# Reading a Binder Interface on PqqD

One aspartate on a helix of this target stands among largely hydrophobic neighbours, so a binder that meets it faces charge and greasy surface at once. The target is coenzyme PQQ synthesis protein D (PqqD) from Actinomycetes, perhaps a single domain of it. The binder is a 93-residue minibinder. Everything here, structures and outcomes alike, is calculated; nothing has been measured at the bench.

Target sequence: MTFALSPDVSITDVGDGMVLLDERGGRYFQLNETGALVLRRVLAGVAVDAVVAELRDRHPDAAGRVADDVSGIIDSLCAAEVVVR

Starting design: MSEIEEIIEEAKDFKKAFKDIEFTIKDNDLFAIIETDKGLDKKQRKKMKKFLKILKILKEYKKLKKELDEEVDEEIEELIEILEKAIEEVLEQ

The two are predicted to dock like this:
Amino acid sequence: MTFALSPDVSITDVGDGMVLLDERGGRYFQLNETGALVLRRVLAGVAVDAVVAELRDRHPDAAGRVADDVSGIIDSLCAAEVVVR
Amino acid sequence: MSEIEEIIEEAKDFKKAFKDIEFTIKDNDLFAIIETDKGLDKKQRKKMKKFLKILKILKEYKKLKKELDEEVDEEIEELIEILEKAIEEVLEQ
């Protein structure tokens, strides 16, 4: 599955996370470091399963929840129409 | 006053332009998304866009200096830190 930013949405790294600004509609989001990583990977065309594997490796204590949490953040960004699939 | 000094002064009160923003936090063990409920108005968007653009340029400059094995001016590092803090504080109030 391929993901892209909606038109007029910009990404800027801020600290360890990122800010997304919809310049037309004014939607504004801040993502923490982990959310920023997921978004960067999927926009670069990395498969979601590979992103999940990377995060499980980084966060072994949360490994059982990673797949659902990754799907949840992607679904939230798509529902907000910041990301399109 | 230099453009850098103007930006630093503007950063001191940056979050005041965003005081009336309502937002929702969606989080779990790994992720946090902070999302504005109604979005930014045109004045707020222009102000935020200005700071984000400046920050992006400074970070690209820092990345280039690193690729060239050159040091980044301490003043530039401080400006990046000031801008990042100002932007992050928008949703901490």

The aspartate is the target's Asp69. In the starting design, binder Asn28 hydrogen-bonds to it, and binder Phe31 packs on it and on the target's Thr34, Val38, Val70 and Ile73. Binder strand 2 pairs with the target strand around Tyr28 and Gln30, while binder helices 2 and 3 cover the target's Leu21, Val19 and Val14. Each step mutates the current lead, which gives way only to a design predicted to be better.

## The Asp69 pocket and the binder loop

What do L30Y + T36W + K59Y + E88D do to the starting design, the first current lead?

Predicted binding is greatly reduced, so the current lead stays. In it, loop residue Leu30 packs on the target's His59, Ala62 and Val66. Thr36 on strand 2 hydrogen-bonds to the backbone of Tyr28, Lys59 on helix 2 to that of Asp13, and Glu88 on helix 3 packs on Val14. The mutant cannot be placed with confidence, so its contacts are unreadable. Three larger aromatic side chains may fit poorly, but the mutations are not separated.

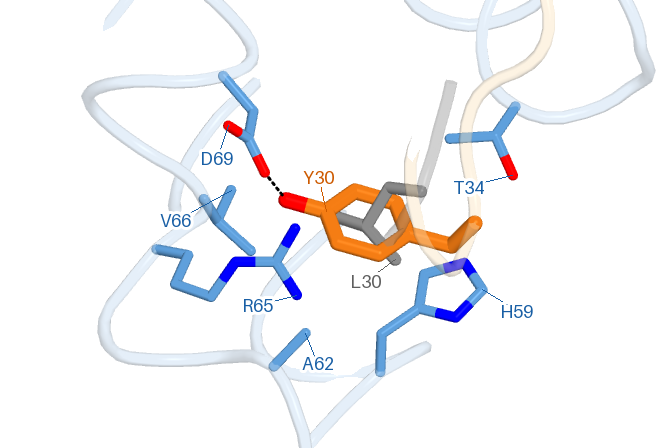
Close-up of L30Y, with the old side chain gray, the new one orange, and target residues including His59, Val66 and Asp69 blue. Each close-up shows one of several predicted models, with close polar atoms joined by dashes; the text goes by what most predictions agree on, which may be fewer bonds.

How does the same lead respond to D29L + F31H + I34V + K59L?

This set is predicted to be severely harmful, and the starting design remains the current lead. There, Asp29 forms a salt bridge with the target's Arg65, Phe31 packs broadly around Asp69, Ile34 pairs through its backbone with Gln30, and Lys59 holds the backbone of Asp13. Again the new complex has no trustworthy placement. Removing the charge opposite Arg65 is a plausible cost, though not an isolated one.

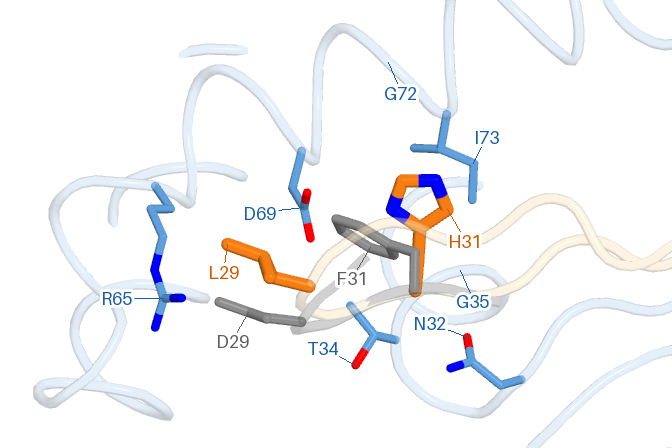
Close-up of F31H and D29L, with target residues including Thr34, Arg65, Asp69 and Ile73.

Now consider N28S + F31N + A32Y + L91V: does the complex gain or lose?

Predicted binding is improved, and this design becomes the current lead. Ser28 keeps the hydrogen bond to Asp69, and Tyr32 keeps Ala32's contacts with the target's Asn32. Asn31 packs only on Thr34, giving up Phe31's wide hydrophobic contact, and Val91 on helix 3 keeps Gln30 but loses Tyr28. Elsewhere, the backbone of Leu30 gains a hydrogen bond to Asp69. Total packing does not explain the gain; perhaps small polar side chains suit the surroundings of Asp69.

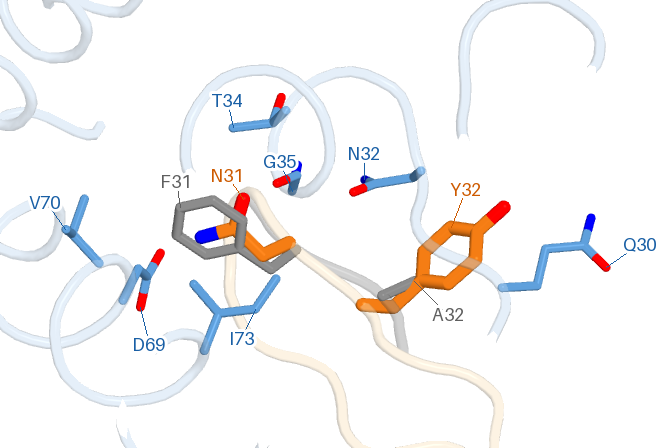
Close-up of F31N and A32Y, with target residues including Asn32, Thr34, Asp69 and Ile73.

## The Gly26 edge and the third helix

What follows when G39P + R45L alter the current lead at a loop and at helix 2?

The pair is predicted to stabilize the complex and is carried forward as the current lead. Gly39 hardly meets the target, whereas Pro39 packs on Gly26. Arg45 hydrogen-bonds to the backbone of Glu23 and Arg24; Leu45 gives that up to pack on Leu21, Glu23 and Gly26. Asn31 also gains a hydrogen bond to the backbone of Asp69, while Leu40 loses its packing on Tyr28. A hydrophobic side chain probably suits Leu21, but the two mutations share the credit.

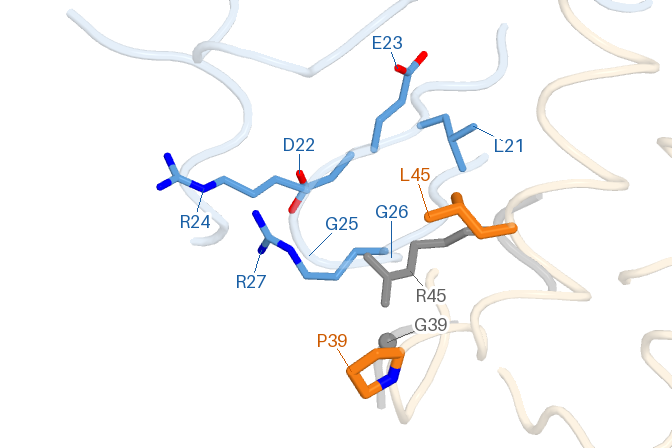
Close-up of R45L and G39P, with target residues including Leu21, Glu23, Arg24 and Gly26.

Can helix 3 of the current lead take E84W + E88F?

The prediction says these are strongly destabilizing, and the current lead is kept. Glu84 packs on Val14 and hydrogen-bonds to the backbone of Gly15; Trp84 packs on both but loses the bond. Glu88 packs on Val14, while Phe88 only grazes Gln30. Nearby, Ile87 loses Val14 and Lys56 loses its bond to the backbone of Ile11. Two bulky aromatics may disturb this helix's fit.

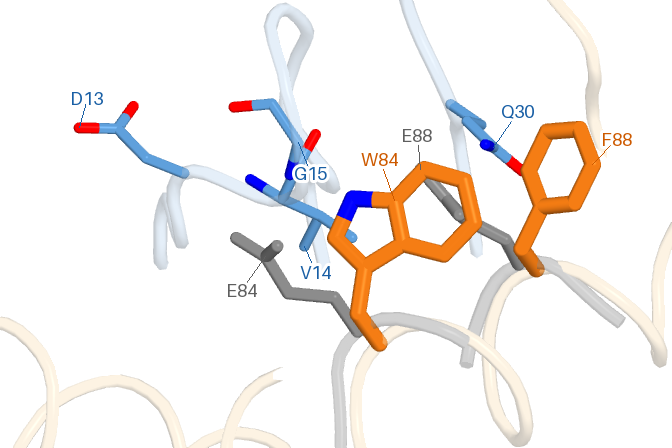
Close-up of E84W and E88F, with target residues Asp13, Val14, Gly15 and Gln30.

## The loop and strand beside Asp69 and Phe29

Back at the loop, what is the effect of D29G + N31F + L45K + V91L?

Predicted binding is reduced, and the current lead stands. Asp29's salt bridge with Arg65 disappears, leaving Gly29 with only a glancing contact. Phe31 recovers packing on Thr34, Val38, Val70 and Ile73 but loses Asn31's hydrogen bond to the backbone of Asp69. Lys45 bonds to the backbone of Arg24 yet no longer covers Leu21, and position 91 stays marginal. Ser28 also loses its bond to Asp69. The lost charge pairing may outweigh the added packing, though the set cannot prove it.

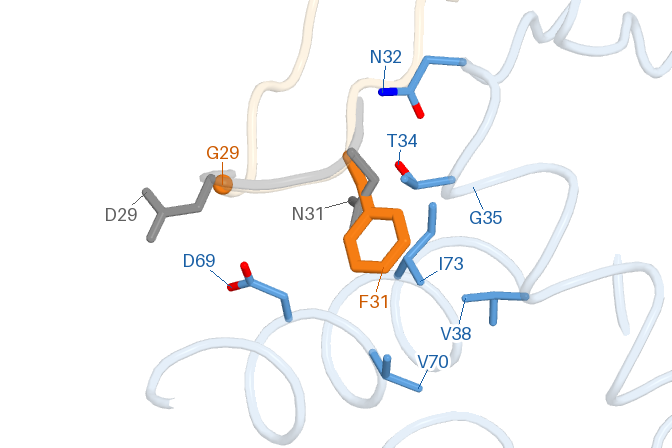
Close-up of N31F and D29G, with target residues including Thr34, Val38, Asp69 and Ile73.

Does the current lead tolerate L30V + I34A + E35K + L52A?

No: the set is predicted to be very harmful, and nothing is carried forward. Val30 still packs on His59 but loses Thr34, Ala62 and a backbone hydrogen bond to Asp69. Ala34 keeps its backbone pairing with Gln30, and Lys35 stays packed on Phe29. On helix 2, Ala52 retains Thr12 but no longer covers Val19 and Leu21. Smaller side chains probably leave hydrophobic surface exposed, with the blame shared.

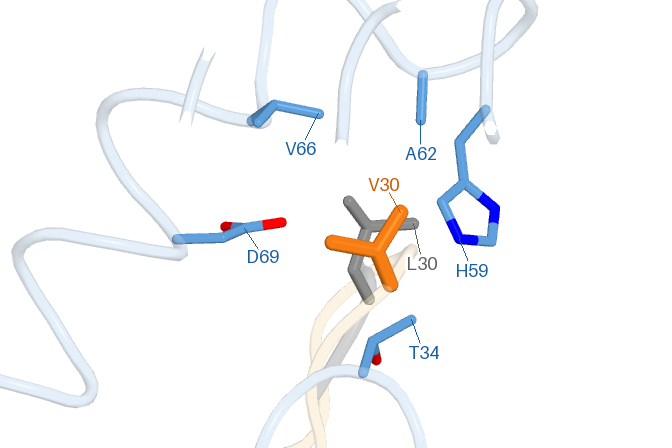
Close-up of L30V, with target residues including Thr34, His59, Ala62 and Asp69.

What changes with I8K + I21V + I33L + E88N?

Predicted binding is improved, making this the current lead. Positions 8 and 21 have no steady target contact before or after. On strand 2, Leu33 keeps Ile33's packing on Leu31, Ile73 and Leu77 and adds Phe29. Asn88 trades packing on Val14 for a hydrogen bond to Gln30. Leucine's hydrophobic shape may suit this patch, but the mutations are not tested apart.

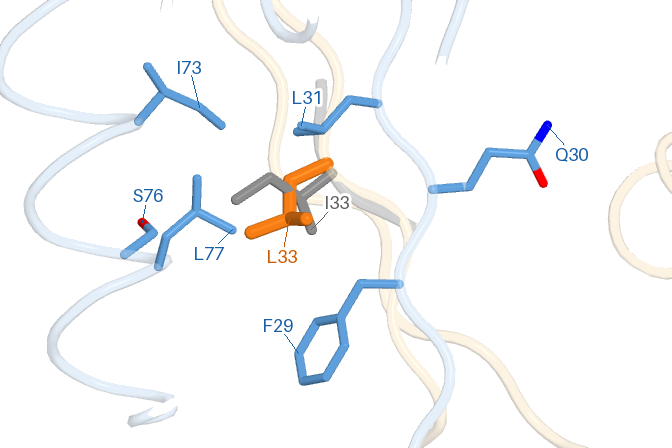
Close-up of I33L, with target residues including Phe29, Leu31, Ile73 and Leu77.

Would L30V + E35N + K56R + N88L move the current lead either way?

Predicted binding is essentially unchanged, so the mutations are not carried forward. Val30 keeps its backbone hydrogen bonds to Asn32, Thr34 and Asp69 but loses packing on Ala62 and Val66. Asn35 still packs on Phe29. Arg56 exchanges a bond to the backbone of Ile11 for one to Thr12 and a salt bridge with Glu23, as Lys49 gives up its own. Leu88 swaps the Gln30 bond for packing on Val14. Gains and losses may roughly cancel.

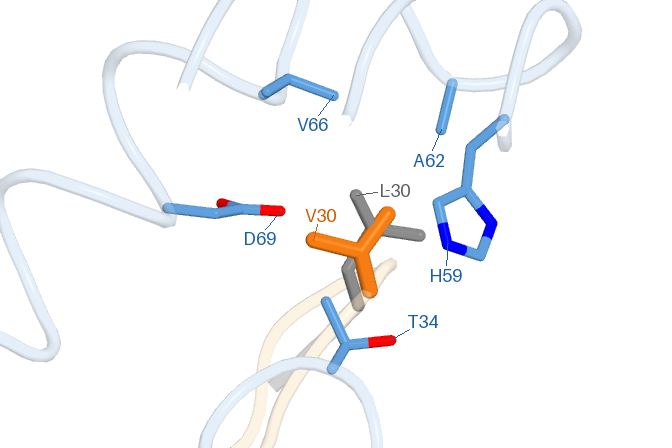
Close-up of L30V, with target residues including His59, Ala62, Val66 and Asp69.

What do L33F + I34E + K49E + L55Q bring to strand 2 and helix 2?

They are predicted to destabilize the complex badly, and the current lead remains. Phe33 keeps all of Leu33's packing and adds Ser76; Glu34 keeps the backbone pairing with Gln30. Lys49, however, has a salt bridge with Glu23, which Glu49 replaces with like charge. Leu55 packs on Thr12 and Val14, whereas Gln55 scarcely meets them. Repulsion at Glu23 is a reasonable suspect among four mutations.

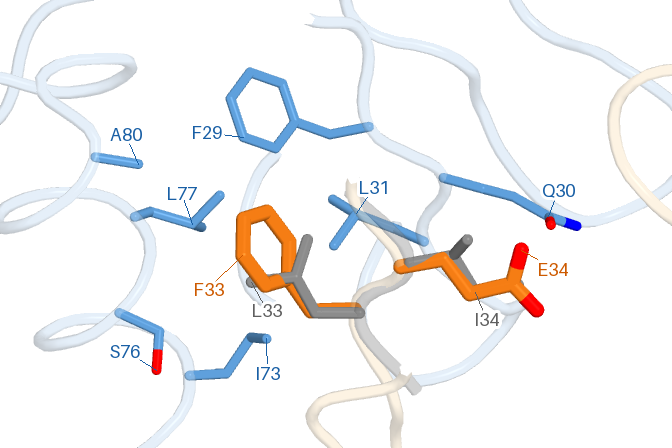
Close-up of L33F and I34E, with target residues including Phe29, Gln30, Ile73 and Leu77.

## From the loop to the Tyr28 face

How does the current lead fare with L30M + L40E?

Predicted binding is greatly reduced, and the lead does not change. Leu30 packs on Thr34, His59, Ala62 and Val66, while Leu40 pairs through its backbone with Gly26 and packs on it. The mutant has no reliable placement, so new contacts cannot explain the loss. A charge in place of hydrophobic Leu40 may contribute, but L30M is not ruled out.

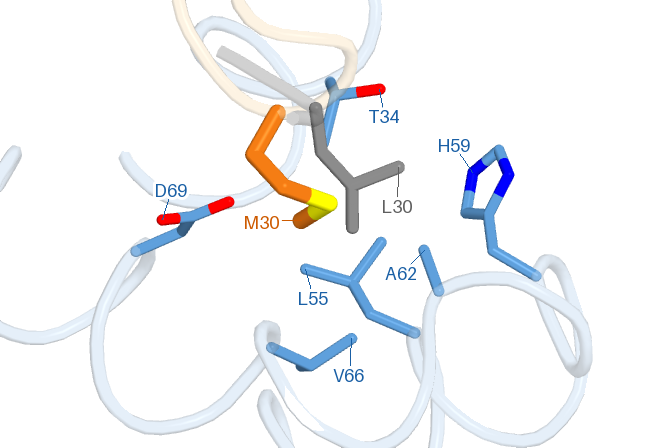
Close-up of L30M, with target residues including Thr34, His59, Val66 and Asp69.

Are T36K + M48W + L52A + I87Y helpful, harmless or harmful?

Markedly harmful, by prediction, so the current lead holds. Several contacts nevertheless grow: Trp48 keeps Tyr28 and adds Thr12, Val19 and Leu21, while Tyr87 keeps Val14 and adds Val19 and a hydrogen bond to Gln30. Against this, Lys36 loses Thr36's bond to the backbone of Tyr28, Ala52 loses Val19 and Leu21, and Ser28 loses its bond to Asp69. Shrinking Leu52 may hurt, but the contacts alone do not account for so large a drop.

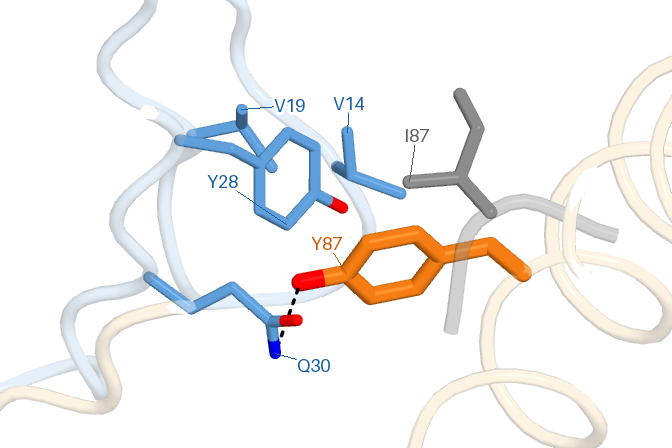
Close-up of I87Y, with target residues Val14, Val19, Tyr28 and Gln30.

What happens when M48R + E77D enter helices 2 and 3?

The complex is predicted to be strongly destabilized, and the current lead is retained. Met48 packs on Tyr28; Arg48 packs on Leu21 instead. Position 77 has no steady target contact in either design. Around them, Lys49 loses Leu21, Leu55 loses Val14, and Lys56 loses its bond to the backbone of Ile11. Suspicion falls on the charge placed at a hydrophobic site, though E77D is not tested alone.

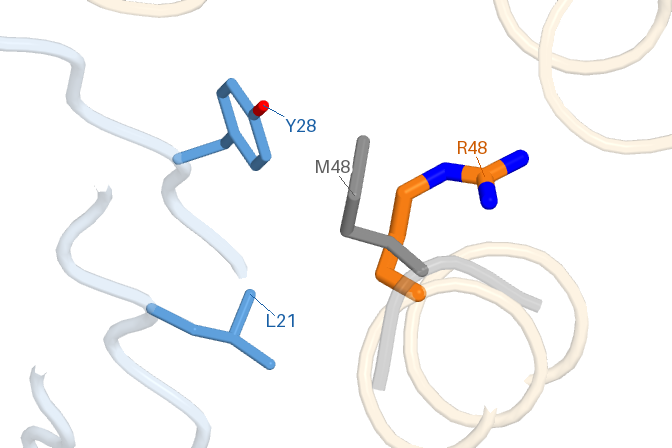
Close-up of M48R, with target residues Leu21 and Tyr28.

## The loop, strand 2 and the Asp13 edge

Can the loops of the current lead accept S28Y + N31K + P39Q + L40H?

Predicted binding is sharply reduced; the lead is unaltered. Ser28 hydrogen-bonds to Asp69, Asn31 bonds to the backbone of Gly35 and Asp69, Pro39 only brushes Gly25 and Gly26, and Leu40 packs on Gly26. With no confident placement for the mutant, its contacts stay unknown. Bulk at position 28, close to Asp69, is one possible problem.

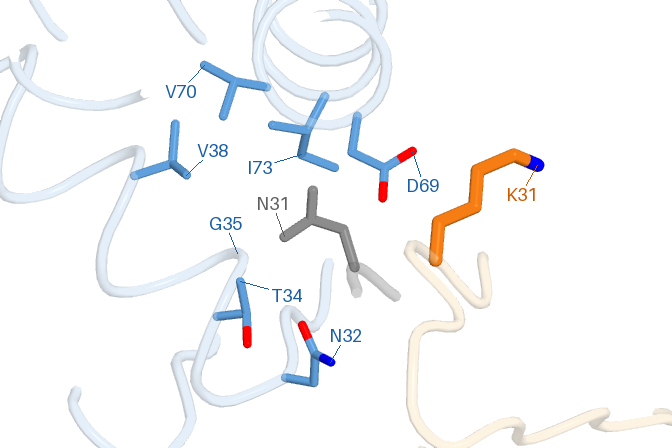
Close-up of N31K, the variant laid onto the earlier design's pose, with target residues including Thr34, Gly35, Asp69 and Ile73.

What is the result of L33V + E35W + L40I + K59D?

Predicted binding is reduced, and the current lead stays in place. Val33 keeps Leu31 but loses Phe29, Ile73 and Leu77. Trp35 still packs on Phe29, and Ile40 preserves Leu40's contacts with Gly26. Asp59 loses Lys59's hydrogen bond to the backbone of Asp13, although binder Lys63 now forms a salt bridge with that residue. Placing an acid near Asp13 is probably unfavourable, but Val33's lost packing could matter equally.

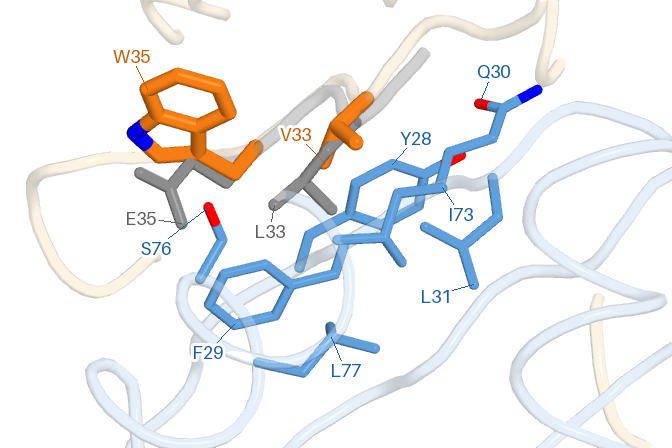
Close-up of L33V and E35W, with target residues including Phe29, Leu31, Ile73 and Leu77.

And if L30S + P39L + K56S + K59N are made together?

They are predicted to be harmful, so the current lead is kept. Ser30 has no steady target contact, losing everything Leu30 provides. Leu39 gains packing on Gly26 and Arg27, Ser56 loses the bond to the backbone of Ile11, and Asn59 keeps the one to Asp13. Tyr32 now bonds to Asp69, while Ser28 loses that bond and Asp29 loses Arg65. Small, polar serine probably cannot replace leucine's hydrophobic contact, though other mutations may add to the loss.

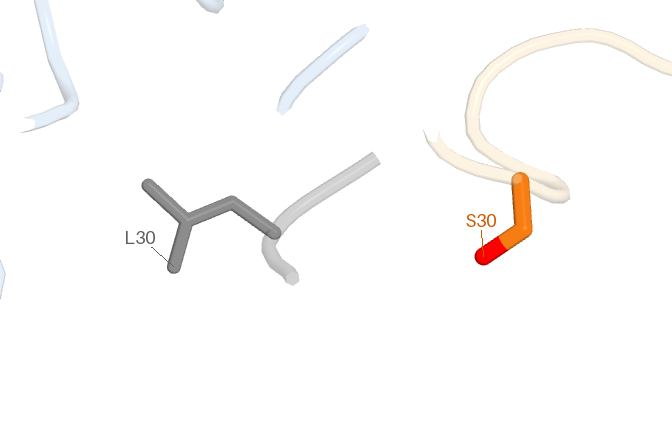
Close-up of L30S, the old binder laid onto the new pose, with no target residue close enough to be drawn.

The best design overall is therefore the one created by I8K + I21V + I33L + E88N on top of the two earlier improvements. Its predicted binding is far better than the starting design's.

Final design: MSEIEEIKEEAKDFKKAFKDVEFTIKDSDLNYLIETDKPLDKKQLKKMKKFLKILKILKEYKKLKKELDEEVDEEIEELIEILEKAINEVVEQ

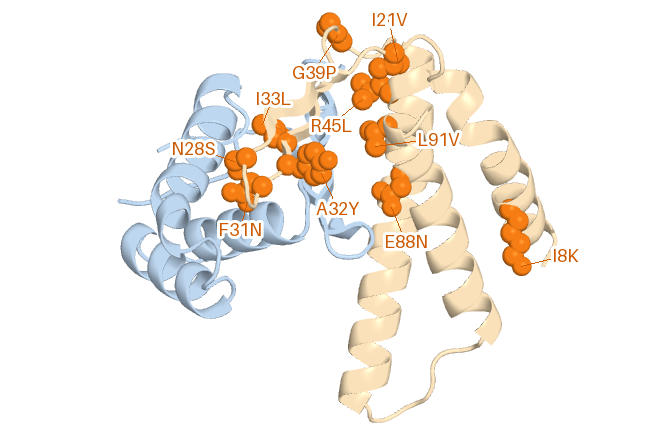
The whole final complex, target pale blue and binder pale orange, with side chains that differ from the start as orange spheres.

## What this target wants from a binder

Around Asp69, the predictions favor a small polar residue at binder position 28 and asparagine at 31, with Asp29 facing the target's Arg65. Position 30 favors leucine: tyrosine, methionine and serine appear only in losing sets, while valine appears in one losing set and one neutral one.

On strand 2, a hydrophobic residue at 33 serves the patch formed by Phe29, Leu31, Ile73 and Leu77. Leucine has the best record there, with valine and phenylalanine found only in losing sets. Position 35 keeps its packing on Phe29 with every side chain tried, so that contact alone says little.

On helix 2, the predictions favor hydrophobic residues at 45, 48, 52 and 55, covering Leu21, Tyr28, Val19 and Val14. They also favor lysine at 49, opposite Glu23, and at 59, by Asp13. On helix 3, position 88 accepts asparagine or leucine.

What to avoid, as far as mixed sets can show, is acid near Glu23 or Asp13, charge at position 48, shrinking Leu52, and large aromatics at 84 and 88. Extra contact is no guarantee either: some losing designs pack more widely at the mutated site.